A phenylalanine one place from the end of the chain stands out at this site, sitting beside a second phenylalanine in a short helix. The target is a RelE/ParE family toxin from a type II toxin-antitoxin system of Dyadobacter, and the site also takes in strands and loops. The binder is a helical minibinder of 88 residues.

Target: MALYNILLLKTAEIELNESYEWYEKQKVGLGNNFIGAISSCLSSIAGNPYKYSKRYGYELRFAPVLVFPFIIAYRAIKDDRVIHIVSIFHTSRNPKKFFS

Starting binder: MKKRFEALKNFILKKANDEQRKALLKAYNSAKTDSQIIDALIEAYKALADASDDPDDEDLEEIFYILVELYYLNKIAKGEDSEIKKLR

Folding the sequences together gives this model.
């Protein structure tokens, strides 16, 4: 099976970096564990972009990250075999603040 | 996107009280761009969430995820989230 290339959109990259730094401030090495969990989820998405459901959405799919309370929002661009990672967000984050 | 905007608006209107319904319709009907429509829907969602006693409200969760999708698809369509990096 052909793997899809993972491309982080700007928002997702910022969210990933901010979360990494936050976890490293809590405990040295915890940010690396977080990145490992994100990478594992991204590999799962790349191997089968349709594994995770669209939930309530039309085009975006939502993959839960193991161990850490995060969801990866993404979409597959079939023609280019590319996956756009749109957002990597905390599941217990205040939903109103997400849009601010 | 227009069909999704209308569907979400109607979903919110069913859940809204009279004051919230009037506010949403005013903002939605005066909106000229997709961004303005999305902003109107977001403000309506915030009003529902502020008034809610139930943190596990499944309708609010559904509205949230639909809004996340509409928000990011609009940003992509406008080119506002165009920087893309490979994760290695």

All structures here are computed, and every effect on binding is a judgment from how a structure prediction model rates the interface, with nothing measured. Mutations are always in the binder. Each design is made from, and compared with, the best so far, called the incumbent.

Problem: What does E69V, in the binder's fourth helix, do to the starting design?

Solution: It underperforms in silico. E69 lies along the target's G57 to L60 loop and hydrogen bonds to the backbone of Y58, E59 and L60. The valine design has no reliable pose, but a hydrocarbon side chain cannot make those bonds, which may explain the result.

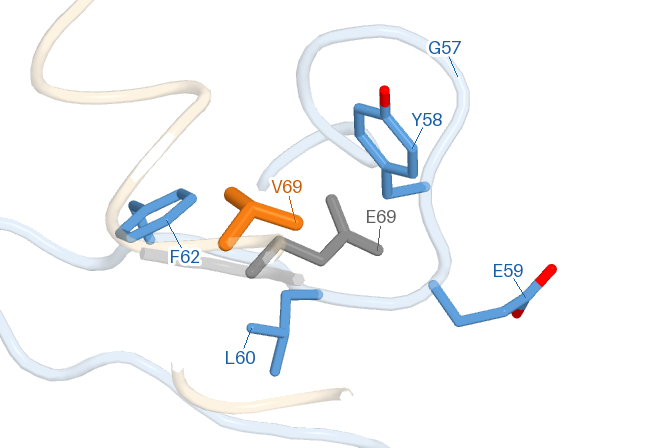
E69V beside target G57 to L60 and F62, with the old side chain gray, the new one orange and target residues blue. Here and below, any dashes link polar atoms that lie close in one sampled model; the description keeps to bonds found in a majority of the models.

Problem: How does L73A, a turn farther along that helix, fare?

Solution: It is expected to reduce affinity. L73 rests against target E59, and with alanine the model cannot place the binder confidently. A methyl group may be too short to reach the loop.

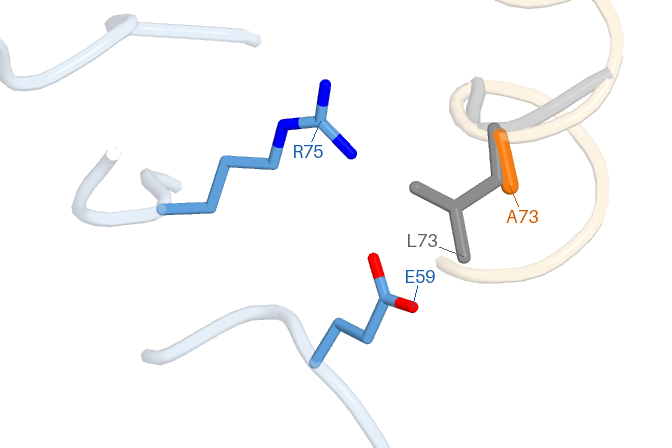
L73A, laid onto the earlier pose, near target E59 and R75.

Problem: What follows from E69Y?

Solution: The mutation is computed to be unfavorable, and no dependable pose emerges. Tyrosine can hydrogen bond, but its bulky ring and single hydroxyl probably cannot reproduce glutamate's hold on the target backbone.

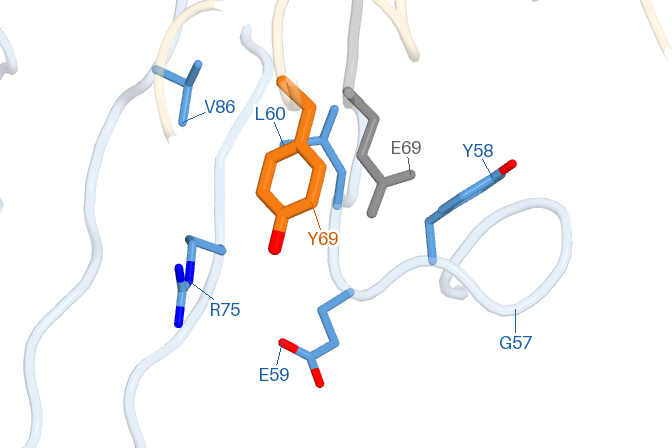
E69Y with target G57 to L60, R75 and V86.

Problem: What is the effect of D81P, in the binder's tail?

Solution: It is predicted to boost binding and becomes the incumbent. D81 touches target L9 and K10 and hydrogen bonds to K10 and T11, whereas proline keeps no consistent contact. Binder V68 picks up target F62, while binder L87 leaves target L42. These contacts do not explain the gain, though proline might help by stiffening the loop.

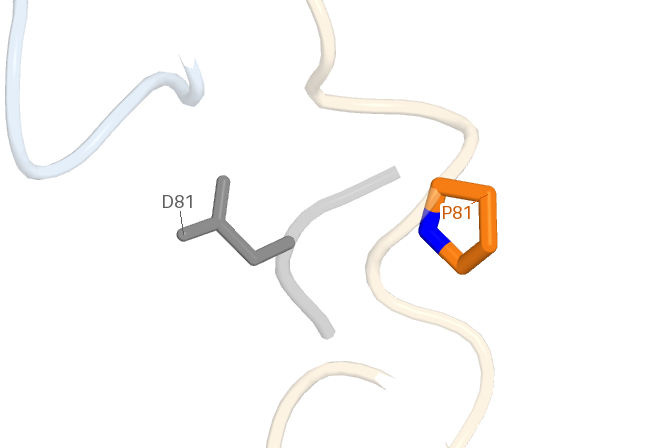
D81P, with the old binder laid onto the new pose and no target residue close enough to draw.

Problem: How does L67V, in the fourth helix, compare?

Solution: It is inferior by the score. L67 leans on target F99, the phenylalanine near the chain's end, and the valine design's pose is uncertain. Valine is shorter and less suited to a helix, and either could matter.

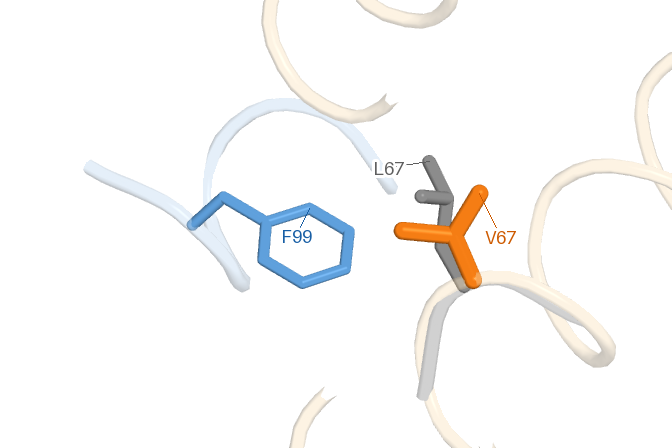
L67V beside target F99.

Problem: What happens with L73I?

Solution: This design underperforms in silico. Isoleucine still meets target E59, and binder P81 gains target L9, but binder I66 and V68 lose target Y56 and F62, respectively. Branching next to the backbone may disturb how the helix sits.

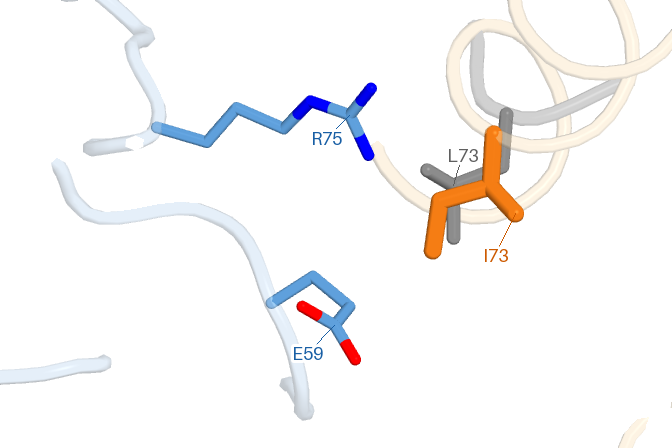
L73I near target E59 and R75.

Problem: What does the charge reversal E69K do?

Solution: It is predicted to diminish binding sharply, and the pose is unresolved. Glutamate probably accepts hydrogen bonds from the target loop's backbone NH groups, a role that lysine's positively charged amine cannot fill.

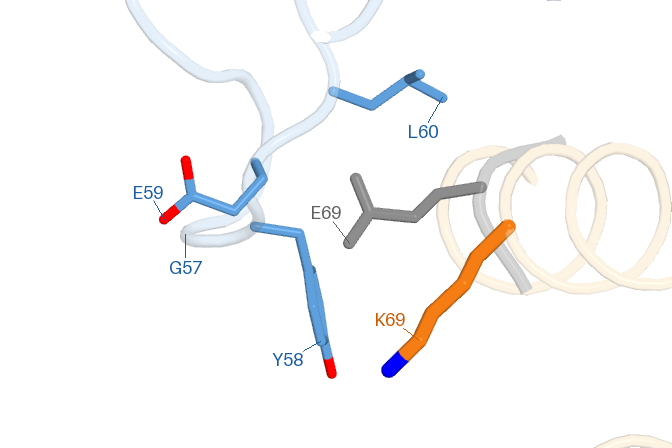
E69K against target G57 to L60.

Problem: How does F64L, earlier in the fourth helix, turn out?

Solution: It is computed to be strongly unfavorable. F64 nestles among target F89, P95, F98 and F99, and the leucine design yields no trustworthy pose. This ring-lined patch seems to need more surface than leucine offers.

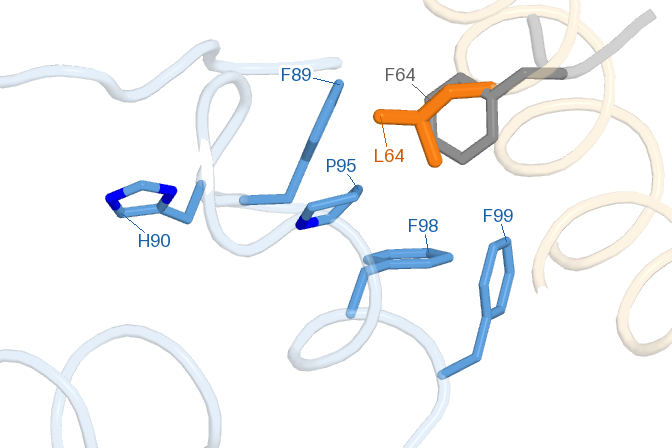
F64L among target F89, H90, P95, F98 and F99.

Problem: What comes of Y45V, in the third helix?

Solution: It is expected to reduce affinity. Y45 covers target P95 and F99, but valine makes no lasting contact, and the binder shifts. Binder R4 trades target Y58 for a salt bridge with target E59, and binder A7 and L8 reach Y58 instead. Binder K46 leaves target K96, and binder E61 loses its salt bridge to target R55. The large ring may help fix the binder's orientation.

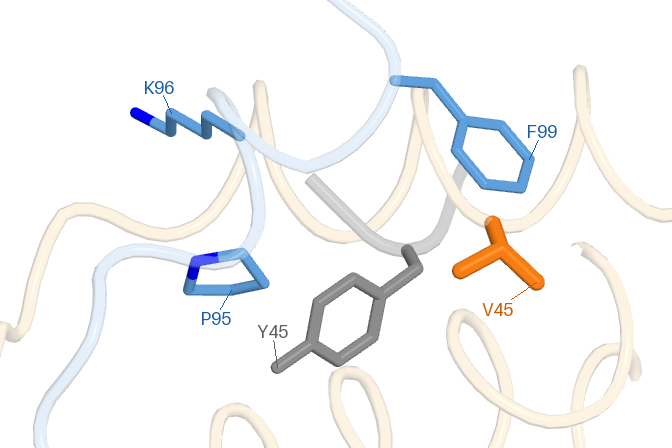
Y45V near target P95, K96 and F99.

Problem: How does R4V/Y65I, spanning the first and fourth helices, perform?

Solution: It is far inferior by the score, with no settled pose. In the incumbent, R4 touches target Y58, while Y65 hydrogen bonds to target R55 and lies against Y56, F62 and F89. Losing that tyrosine is a plausible cause, but the two mutations cannot be judged separately.

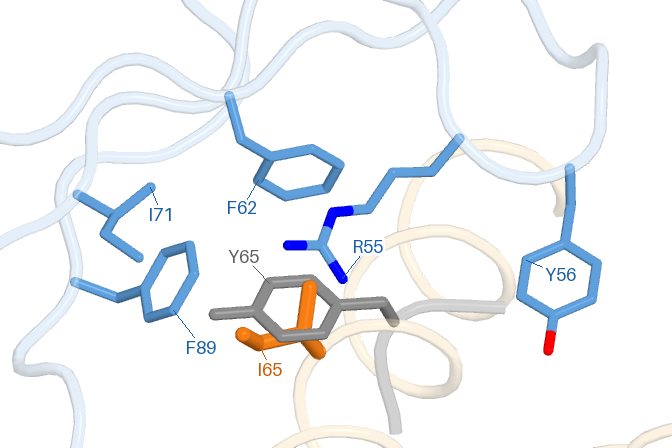
Y65I with target R55, Y56, F62, I71 and F89.

Problem: What is the result of Y72L, in the fourth helix?

Solution: It outperforms the incumbent in silico by a wide margin and replaces it. Leucine keeps tyrosine's contacts with target V86, S87 and F98, and exchanges target T11 for L60. Binder L73 also reaches L60, binder Y71 gains target F98, and binder Y45 moves from target P95 to K96. A smaller, nonpolar side chain apparently lets the helix settle into this mostly hydrophobic hollow.

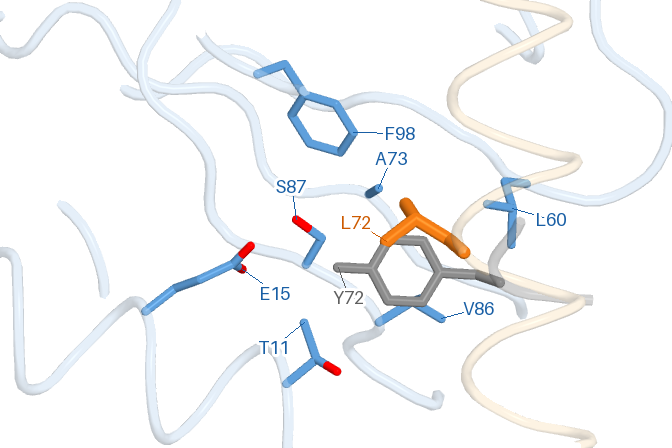
Y72L with target T11, L60, V86, S87 and F98 among the surrounding residues.

Problem: What about L72I at the same position?

Solution: It is expected to reduce affinity greatly. Isoleucine keeps target V86 and S87 and gains F89, but lets go of L60 and F98. Binder Y65 and I66 lose target R55 and Y56, respectively, although binder E61 gains a hydrogen bond to Y56 and binder V68 reaches F89. Since the two side chains are isomers, shape is the likely issue.

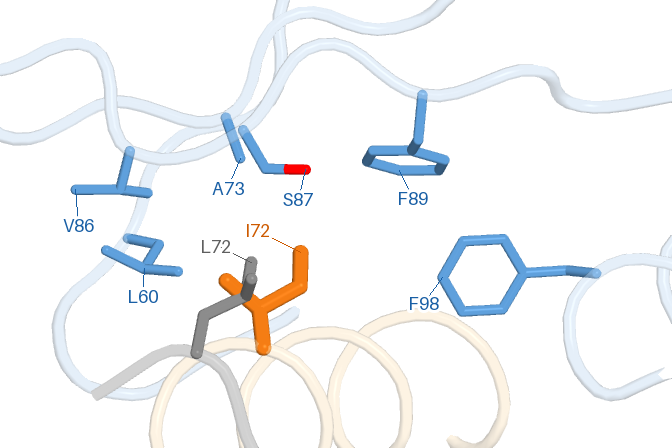
L72I among target L60, A73, V86, S87, F89 and F98.

Problem: How does R4Q, in the first helix, fare?

Solution: The mutation is computed to be unfavorable. Glutamine touches target Y58 as arginine does, but binder Y65 loses its hydrogen bond to target R55. Arginine's charge may suit the aromatic ring, though the contacts do not explain the distant change.

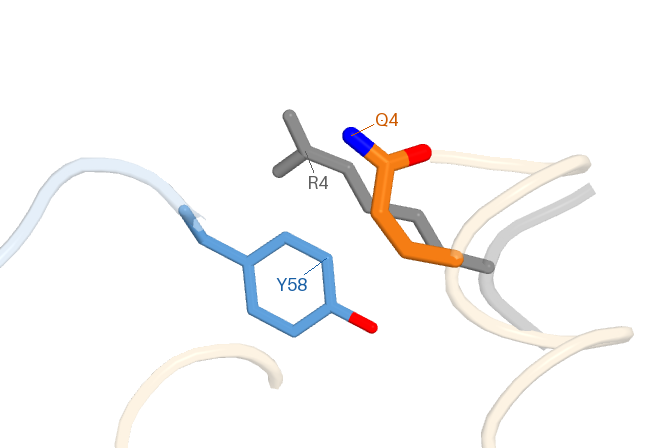
R4Q beside target Y58.

Problem: What does L73I do now that the incumbent carries L72?

Solution: It is predicted to diminish binding substantially. Both side chains touch target E59 and L60, and the hydrogen bond from binder Y65 to target R55 disappears. R4Q loses that bond at less cost, so it probably accounts for only part of the drop.

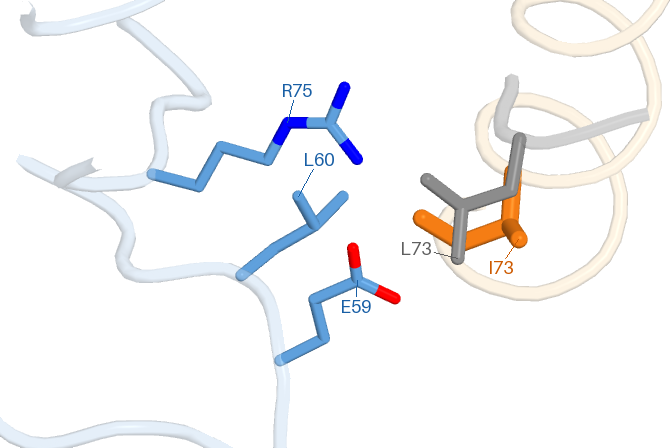
L73I near target E59, L60 and R75.

Problem: How does E62K, early in the fourth helix, compare?

Solution: It is superior by the score and is carried forward. Lysine lies against target Y56 just as glutamate does, so the contacts offer no explanation. A positive charge might suit the ring, or ease repulsion in this acidic stretch of the binder.

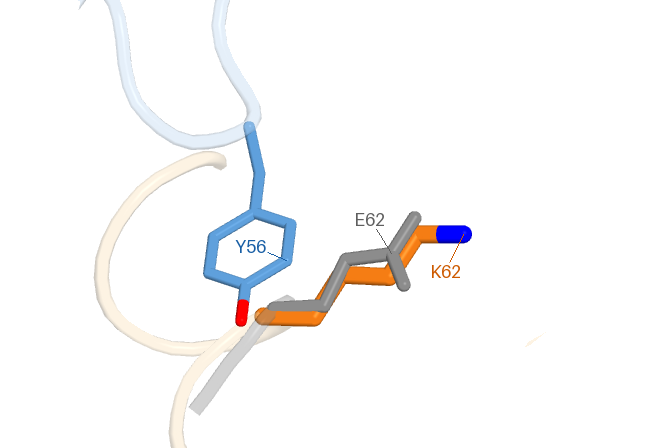
E62K beside target Y56.

Problem: What follows from L70F/P81D, in the fourth helix and the tail?

Solution: The pair is expected to enhance affinity and becomes the incumbent. Neither old residue holds a stable contact. F70 now meets target Y58, while D81 touches target L9 and T11 and restores the hydrogen bonds to K10 and T11. Binder S82 pairs its backbone with that of target K10, binder E83 reaches target L7, and binder K46 gains target F99. Neither mutation can take the credit alone, especially as proline was favored at position 81 earlier.

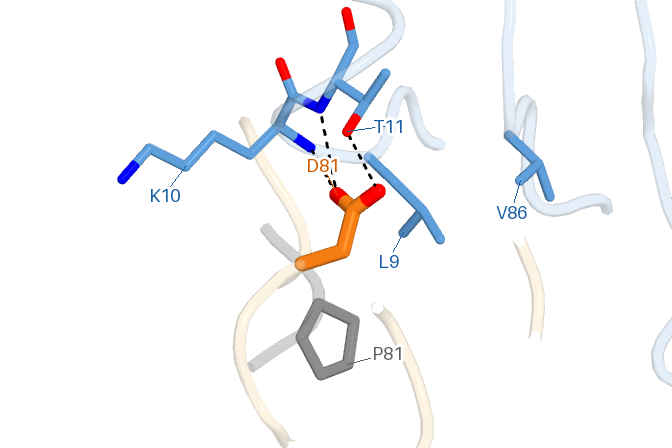
P81D, with the old binder laid onto the new pose, near target L9, K10, T11 and V86.

Problem: What does E69S do?

Solution: It underperforms badly in silico. Serine touches only target L60, and the hydrogen bonds to the loop's backbone vanish. Binder R4 loses target Y58 and binder K46 loses target F99. Binder I66 gains Y58, and binder E61 swaps target Y56 for a salt bridge with target R55. Serine is polar, but presumably too short to replace the carboxylate.

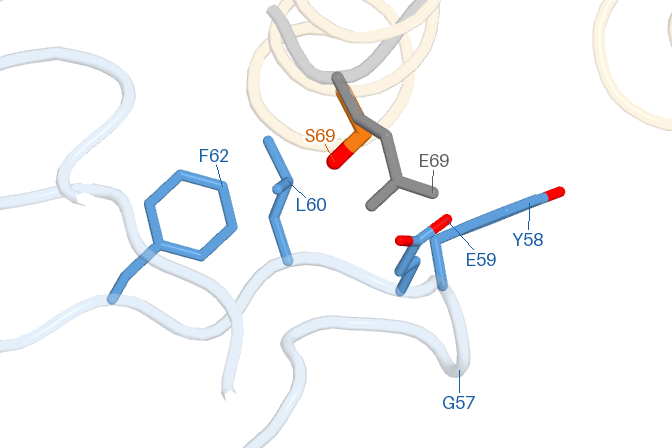
E69S with target G57 to L60 and F62.

The best design overall is the one made by L70F/P81D. It differs from the start by E62K/L70F/Y72L, with position 81 back at aspartate. It far outperforms the start in silico, and its interface is predicted with confidence.

Final binder: MKKRFEALKNFILKKANDEQRKALLKAYNSAKTDSQIIDALIEAYKALADASDDPDDEDLEKIFYILVEFYLLNKIAKGEDSEIKKLR

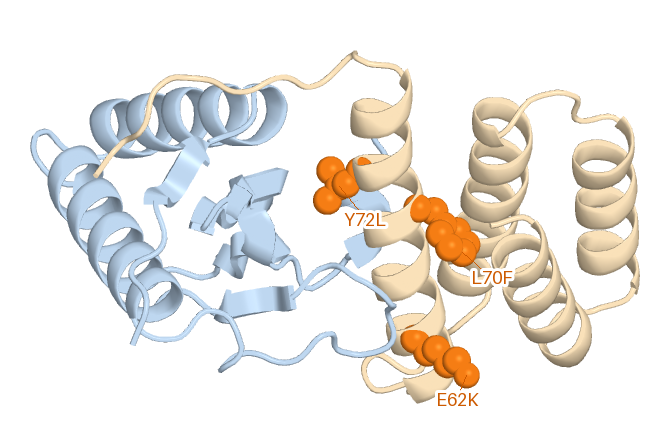
The final complex, with the target pale blue, the binder pale orange and side chains that differ from the start as orange spheres.

The predictions favor a binder whose fourth helix carries most of the interface. They want glutamate at binder position 69, bonding to the backbone of target Y58, E59 and L60, where valine, tyrosine, lysine and serine all fare worse. Around target F99, they favor the rings of binder F64 and Y45 and the reach of binder L67 over smaller replacements. Leucine is preferred at binder position 72, between target L60, V86 and F98, and at position 73, against the loop.

At the edges, the predictions prefer binder R4 beside target Y58 and binder K62 beside target Y56. Binder Y65, F70 and D81 are reasonable to keep, although Y65 and F70 change only in paired mutations and the evidence at position 81 is mixed. The computed results argue against shortening the side chains that meet F99, giving up the carboxylate at position 69, or putting isoleucine or valine in place of the leucines at positions 67, 72 and 73.